# Interface review of a minibinder against a response regulator receiver domain

The target was a response regulator receiver domain-containing protein from Alphaproteobacteria.

Target sequence, possibly one domain of the protein: MGGNGITVLVVEDEALVRMDIALFLEDEGFQVLEASNADDAISLLDAHPEVRLMFTDIDMPGSMDGLKLAAAVRDRWPPVKIIVTSGHRHMSDDTLPFVGRFFSKPYDPSRVIHAIREMI

Starting binder sequence: DEERIRRLARAGDRDDLVELLDQLAVVAADAKAGRYSGDPEVNRGRYRRYLRLFRLILRALQRVAGPDDPDARRYARIGRRL

Backbone model:
Amino acid sequence: MGGNGITVLVVEDEALVRMDIALFLEDEGFQVLEASNADDAISLLDAHPEVRLMFTDIDMPGSMDGLKLAAAVRDRWPPVKIIVTSGHRHMSDDTLPFVGRFFSKPYDPSRVIHAIREMI
Amino acid sequence: DEERIRRLARAGDRDDLVELLDQLAVVAADAKAGRYSGDPEVNRGRYRRYLRLFRLILRALQRVAGPDDPDARRYARIGRRL
């Protein structure tokens, strides 16, 4: 595991949005794993103990609410830091049901990077 | 950027790459026109990233389908005008 190559998991169902943030993070020196749904995110977390932070959209369609994904990660991988984003909800860090950070879409990737660096 | 292009070419279905190029042309034009935010710096940042993604995806398409592919040639022309 490289020291300045900290691994971040990006969970986002929309490919263009997912690739945009992933490339931005890679440019900042992060190793990035990508998932398009909650099940794939859980599989990647099982396979990659080096993951230090999950950045997830909570508006994902499917059987698992993105907030339920975040809660499951908190319970099963407590050291993993959590950032959530949404285009449909207005939340703050204080209103999350877990310790984490919230960003409304559209978010500024540079502000996300600052949050990641503070949390890890 | 060569490693990113190789990853996209390995992962991407040709048709998926074409669809992404269509989407990127639209969202890059929207960002250039200022349709995302009242803050011009946010719009410029998005435009630069979308244009960069467009170029990366185009190179991946050229690698998968060849530079003479009709779609690859069409999007190369579109990219020069963005």

All structures and effects on binding here were computed predictions, presumably reasonable guesses, and none was measured.

## The loop at binder position 12 and the start of helix 3

The first variant put phenylalanine in place of both Gly12, in a binder loop, and Val42, in helix 3. Neither old residue had a lasting contact with the target. Computed binding went up sharply, and this variant became the parent. Phe12 rested on the target's Ala15, and Phe42 on the target's loop residues Tyr107 and Asp108. The rings probably covered surface that the small residues could not reach, though this comparison did not separate their contributions.

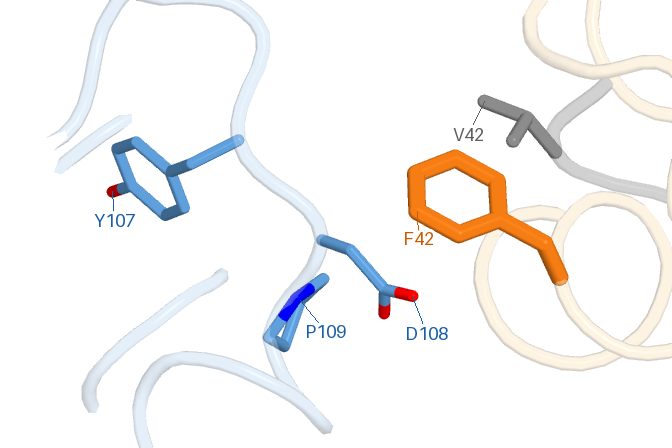
Phenylalanine in place of Val42 near target Tyr107, Asp108 and Pro109, with the old side chain gray, the new one orange and target residues blue. Each close-up shows one of several predicted models, with close polar atoms joined by dashes; the discussion ignores those that don't recur across predictions.

## The salt bridges and the middle of helix 3

Histidine in place of Arg4 came with lysine in place of Arg49. Arg4, in helix 1, had formed a salt bridge with the target's Glu26, while Arg49, in helix 3, had paired with target Asp20 and lain against target Phe24. The variant scored far below the parent and had no reliable bound position. Histidine is mostly uncharged and lysine lacks arginine's broad hydrogen-bonding tip, so either salt bridge may have suffered.

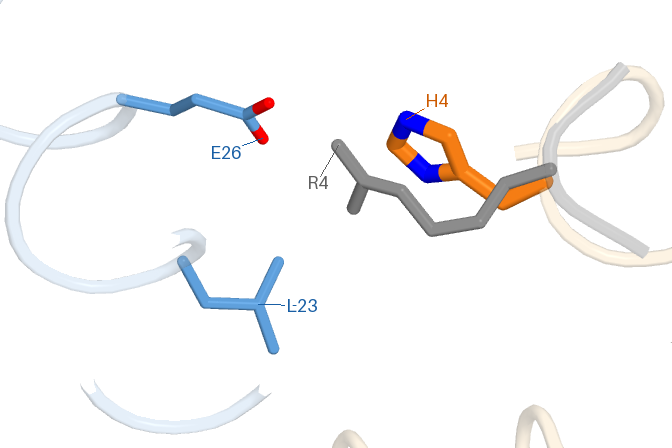
Histidine in place of Arg4, overlaid on the parent's pose beside target Leu23 and Glu26.

Valine in place of Phe42 was combined with isoleucine in place of Leu53. Phe42 had touched target Tyr107 and Asp108, and Leu53 had sat against target Met19, Asp20 and Leu23. Computed binding was about unchanged, and the parent stayed. Val42 lost the loop contacts, but Ile53 kept leucine's partners, and the surrounding packing shifted. This suggested that Phe12 accounted for much of the earlier gain, unless isoleucine made up for the missing ring.

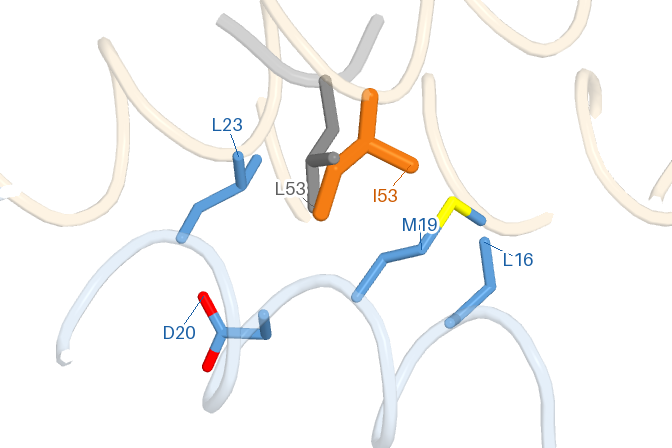
Isoleucine in place of Leu53, with target Leu16, Met19, Asp20 and Leu23.

The same positions, facing the target's loop and its helix around Met19, next received tryptophan in place of Phe42 and histidine in place of Leu53. The predicted effect was strongly negative, and the binder could not be placed with confidence. A polar ring probably suited the greasy surface of target Met19 and Leu23 poorly, although tryptophan's bulk could also have interfered.

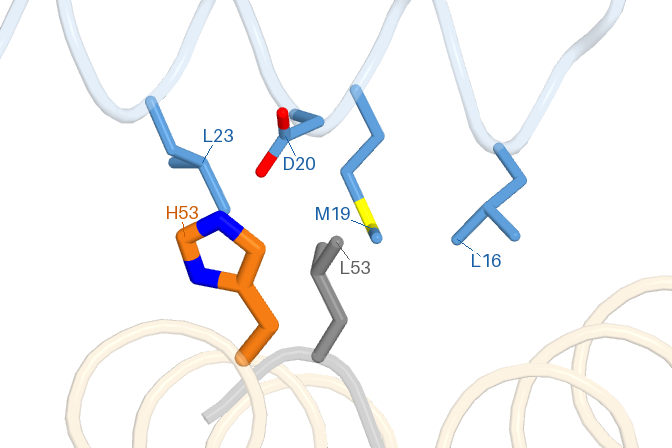
Histidine in place of Leu53, with target Leu16, Met19, Asp20 and Leu23.

Another variant had phenylalanine in place of Leu20 and aspartate in place of Leu53. From helix 2, Leu20 had only grazed target Ala15 and Leu16, whereas Leu53 lay against target Met19, Asp20 and Leu23. The modelled interaction got much weaker, with no trustworthy arrangement of the chains. Aspartate would have buried a negative charge beside the target's own Asp20, a likely penalty whatever the phenylalanine did.

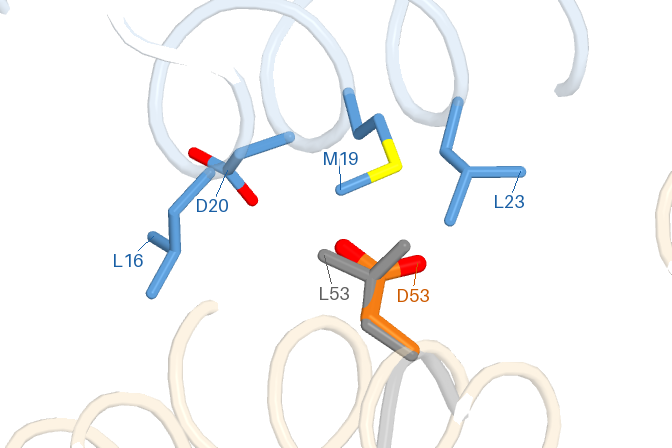
Aspartate in place of Leu53, overlaid on the parent's pose near target Leu16, Met19, Asp20 and Leu23.

## The periphery and the length of helix 3

Asparagine in place of Asp30, in helix 2, and leucine in place of Arg81, in helix 4, changed residues that made no regular contact with the target. The variant was predicted to bind worse. Neither new residue engaged the target, but binder Phe42 lost target Tyr107 while Arg49 gained packing against target Asp20. These shifts did not clearly explain the decline.

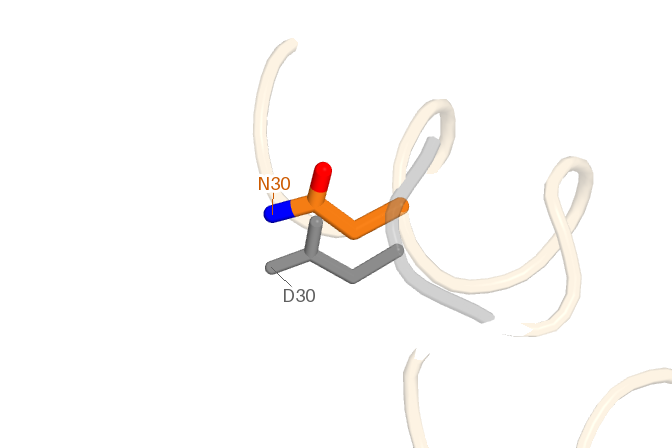
Asparagine in place of Asp30, with no target residue near enough to show.

Leucine in place of Arg49 was paired with tyrosine in place of Ile57. Arg49 had engaged target Asp20 and Phe24, and Ile57 had leaned on target Met19. Computed binding went down steeply, leaving the binding mode uncertain. Leucine could not supply the salt bridge, and tyrosine may have crowded the methionine; either could have been responsible.

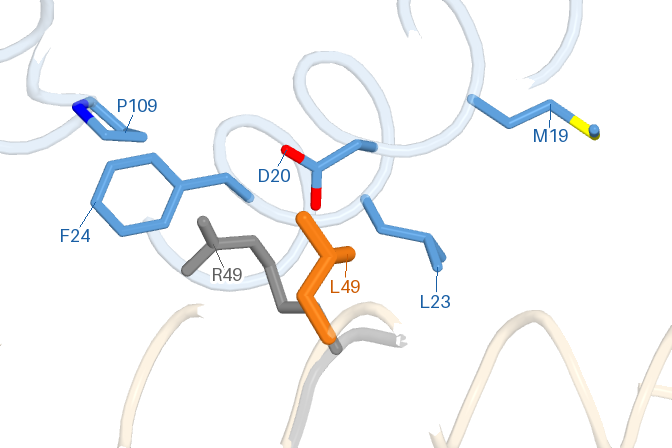
Leucine in place of Arg49, overlaid on the parent's pose near target Asp20, Leu23, Phe24 and Pro109.

Tyrosine in place of Arg46 accompanied phenylalanine in place of Leu53. Arg46 had made a salt bridge to target Asp20 and a hydrogen bond to the backbone of target Tyr107, while Leu53 covered target Met19, Asp20 and Leu23. This pair scored far below the parent, and no dependable complex emerged. Phenylalanine may have been too large for leucine's space, but its effect could not be separated from the tyrosine's.

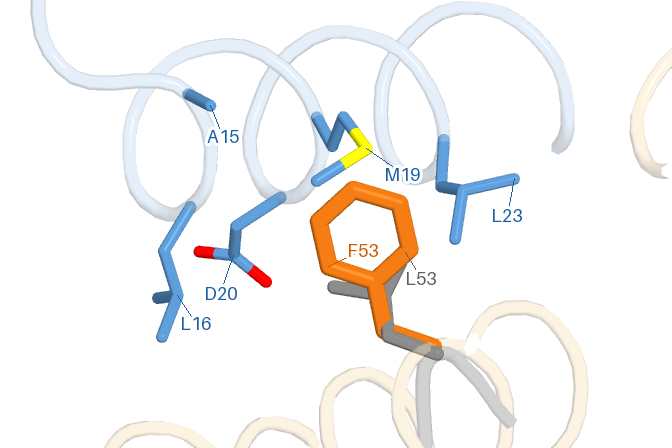
Phenylalanine in place of Leu53, overlaid on the parent's pose near target Leu16, Met19, Asp20 and Leu23.

## Around the target's Leu16 and Met19

Phenylalanine in place of Leu24, which had touched target Leu16 from helix 2, came with glycine in place of Arg46, the partner of target Asp20 and Tyr107. The modelled interaction got weaker. The new ring reached target Leu16 and Met19, but Gly46 contacted nothing steadily. Although some packing was gained elsewhere, binder Phe42, Tyr50 and Leu53 lost target Tyr107, Leu16 and Asp20, respectively. The ring may have displaced helix 3, or glycine may have loosened it.

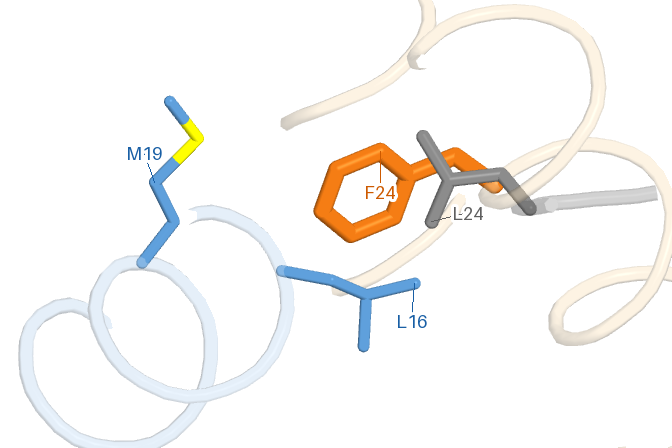
Phenylalanine in place of binder Leu24, with target Leu16 and Met19.

In helix 1, valine went in place of Ile5 and isoleucine in place of Leu8. Ile5 had no regular target partner, and Leu8 had just brushed target Met19. The predicted effect was positive, and both edits passed into the parent. Neither new residue held a target contact in this prediction, but Phe42 gained target Pro106 and Arg49 packed against target Asp20. Any benefit was probably indirect, perhaps through how the binder's helices settled together.

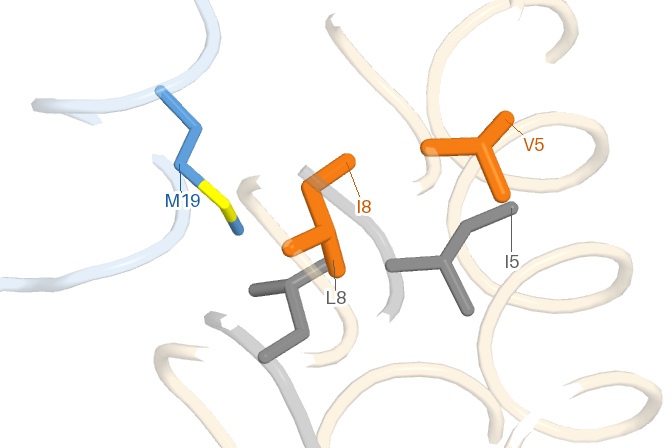
Isoleucine in place of Leu8 and valine in place of Ile5, with target Met19.

Methionine in place of Gln23 was tried with isoleucine in place of Arg46. In this parent, Gln23 had only skimmed target Leu16, and Arg46 target Pro106 and Tyr107. The variant was predicted to bind far worse. Met23 settled against target Leu16, while Ile46 had no steady partner. The contacts did not explain so large a loss, though isoleucine's branching near the backbone may have suited helix 3 poorly.

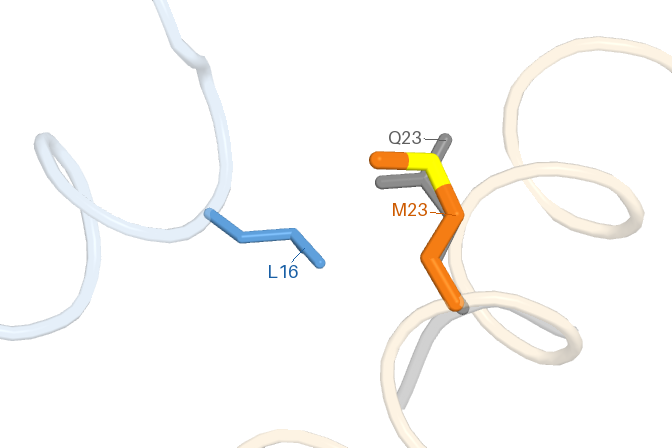
Methionine in place of Gln23, beside target Leu16.

Tyrosine was put in place of both Phe12, which had covered target Ala15 and Met19, and Leu20, which had touched that same methionine. Computed binding went down a long way. Tyr12 kept its partners and added a hydrogen bond to target Arg18, and Tyr20 spread over target Ala15, Leu16 and Met19. However, Phe42 lost target Pro106 and Arg49 lost its packing against target Asp20. Extra bulk on one side may have tilted the binder away on the other.

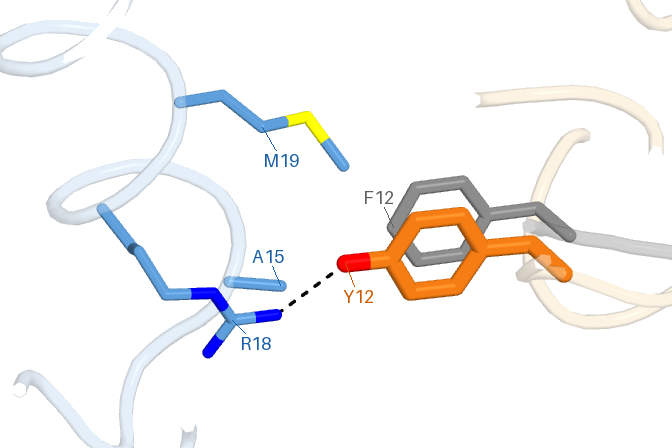
Tyrosine in place of Phe12, with target Ala15, Arg18 and Met19.

Alanine in place of Leu24 was combined with leucine in place of Arg46. Leu24 had rested on target Leu16, and Arg46 had lightly touched target Pro106 and Tyr107. The modelled interaction got much stronger, making this variant the parent. Ala24 still met target Leu16, and Leu46 had no lasting target contact, so added contacts did not explain the gain. Alanine may have allowed a closer fit, or leucine may have eased repulsion among the arginines of helix 3 while favoring a helix more than the earlier replacements there.

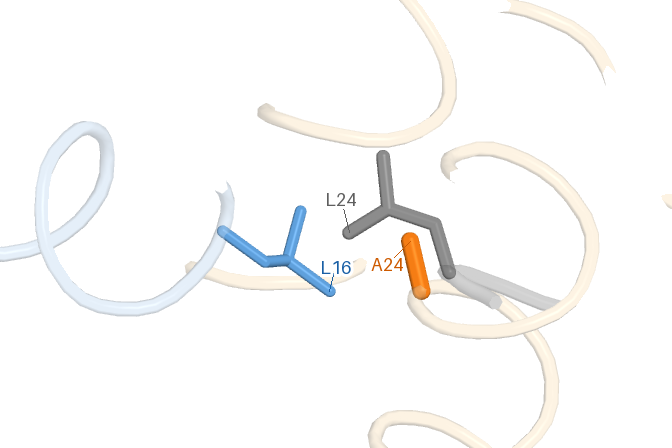
Alanine in place of Leu24, beside target Leu16.

## The target's acidic residues and the Tyr107 loop

Glutamine in place of Arg7 came with arginine in place of Gly45. Arg7 had formed a salt bridge from helix 1 to target Glu26, while Gly45, in helix 3, had no target partner. The variant scored below the parent. Gln7 lost the bridge, Arg45 made one to target Asp108, and Arg4 traded target Asp27 for Glu34. Arg49 also stopped packing against target Asp20. The new charge pairs apparently did not repay these losses.

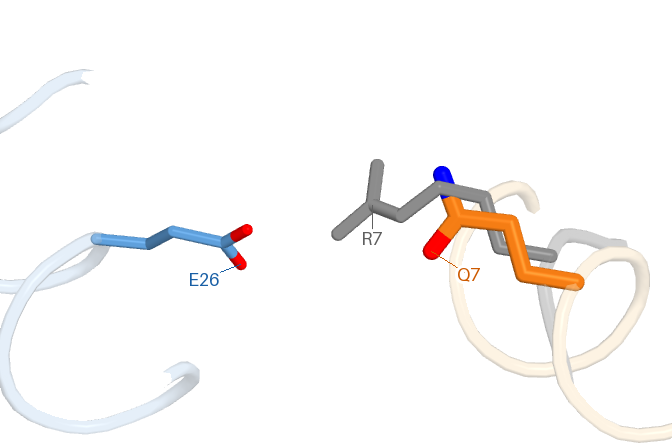
Glutamine in place of Arg7, beside target Glu26.

Threonine in place of Arg49 and histidine in place of Tyr50 changed neighbors in helix 3. Arg49 had bridged to target Asp20 and lain along target Phe24 and Pro109; Tyr50 had covered target Leu16 and Asp20. The predicted effect was strongly negative. Thr49 kept only packing against target Asp20, His50 kept only target Leu16, and Phe42 lost target Tyr107 and Asp108. The shorter side chains probably could not span the target's helix and loop.

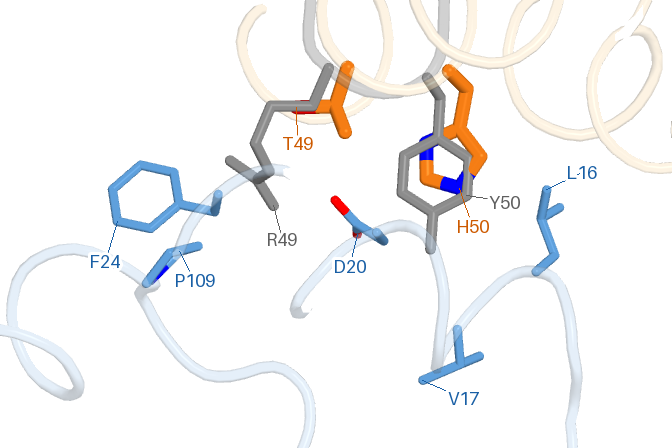
Threonine in place of Arg49 and histidine in place of Tyr50, with target Leu16, Val17, Asp20, Phe24 and Pro109.

Aspartate in place of Phe42 was paired with glycine in place of Tyr50. Phe42 had lain across target Pro106, Tyr107 and Asp108, and Tyr50 across target Leu16 and Asp20. Computed binding fell sharply. Neither replacement held a contact, and Arg49 lost its packing against target Asp20 and Phe24. Since valine had been tolerated at position 42 in an earlier parent, the likelier causes were the gap left by glycine or a negative charge near target Asp108.

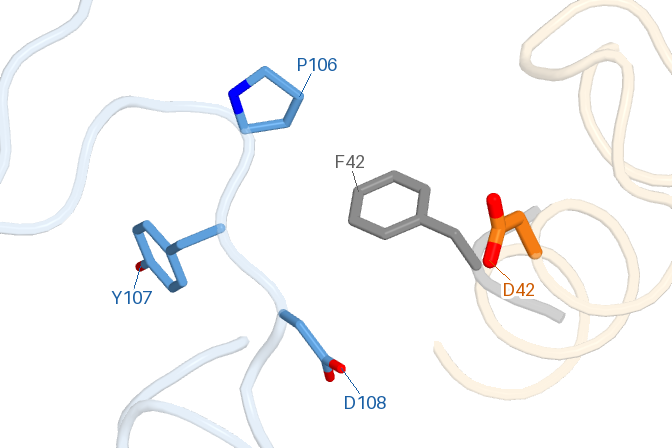
Aspartate in place of Phe42, with target Pro106, Tyr107 and Asp108.

Lysine went in place of both Leu20, which had touched target Met19, and Arg49, which had engaged target Asp20, Phe24 and Pro109. The variant was predicted to bind much worse, and its position on the target was unresolved. Both variants containing Lys49 had now fared badly, hinting that charge alone was insufficient there. Each carried another edit, however, and a lysine beside the target's methionine could itself have been costly.

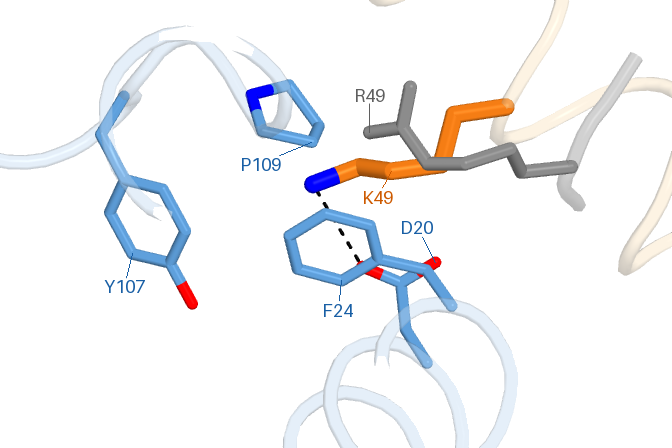
Lysine in place of Arg49, with target Asp20, Phe24, Tyr107 and Pro109.

Aspartate in place of Arg4 came with glutamate in place of Leu56. Arg4 had rested on target Leu23 and paired with target Glu26 and Asp27, while Leu56, in helix 3, had grazed that leucine. The modelled interaction got far weaker. Asp4 sat close to target Glu26, Glu56 had no steady partner, and binder Leu20 picked up target Leu16. Repulsion had probably replaced attraction along this acidic edge.

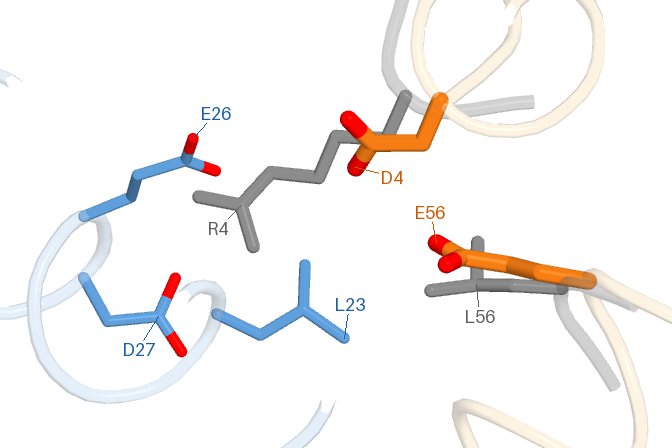
Aspartate in place of Arg4 and glutamate in place of Leu56, with target Leu23, Glu26 and Asp27.

Leucine in place of Arg49 was combined with lysine in place of Arg52. Arg49 had contacted target Asp20, Phe24 and Pro109, and Arg52 had formed a salt bridge with target Asp27. The variant scored far below the parent, with no credible bound arrangement. Losing Arg49 was the likelier cause, given the other variants at that position, though lysine's shorter reach may have contributed.

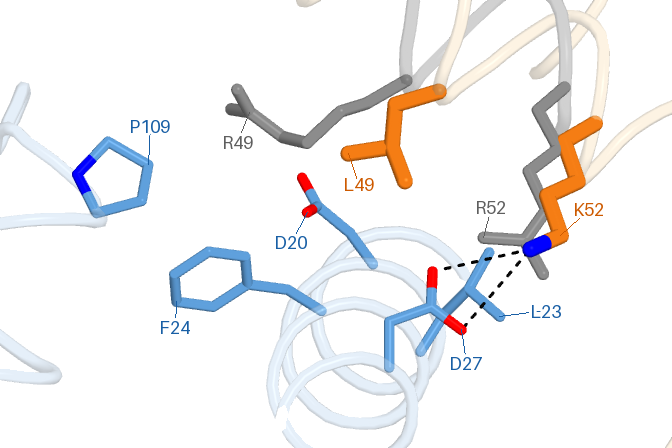
Leucine in place of Arg49 and lysine in place of Arg52, with target Asp20, Leu23, Phe24, Asp27 and Pro109.

## The whole interface

The best design, predicted to bind far better than the start and modelled with a confident interface, carried the new residues Val5, Ile8, Phe12, Ala24, Phe42 and Leu46.

Its sequence: DEERVRRIARAFDRDDLVELLDQAAVVAADAKAGRYSGDPEFNRGLYRRYLRLFRLILRALQRVAGPDDPDARRYARIGRRL

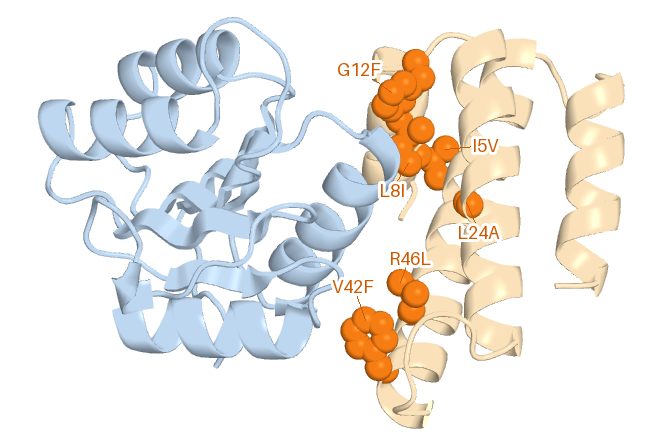
The final complex, with the target pale blue, the binder pale orange and side chains that differ from the start as orange spheres.

The predictions favored closely fitting nonpolar cover for the target's Ala15, Leu16, Met19 and Leu23. On the binder, this meant leucine or isoleucine at position 53, Phe12 in the loop, and Ile8, Leu20 and Ile57 around the target's methionine. Tyr50 and a small Ala24 met target Leu16, the alanine having arrived together with Leu46. Phe42 extended the interface onto the target's loop, though it appeared less essential.

They also favored arginines facing the target's acids: binder Arg4 and Arg7 at Glu26, Arg4 and Arg52 at Asp27, and especially Arg49 at Asp20, where it also lay against target Phe24 and Pro109.

With the caution that edits came in pairs, the predictions argued against replacing Arg49, shrinking Tyr50, placing acids opposite target acids, or putting polar or aromatic side chains at binder positions 20 and 53. They favored preserving the fit of helix 3 over adding contacts at its expense.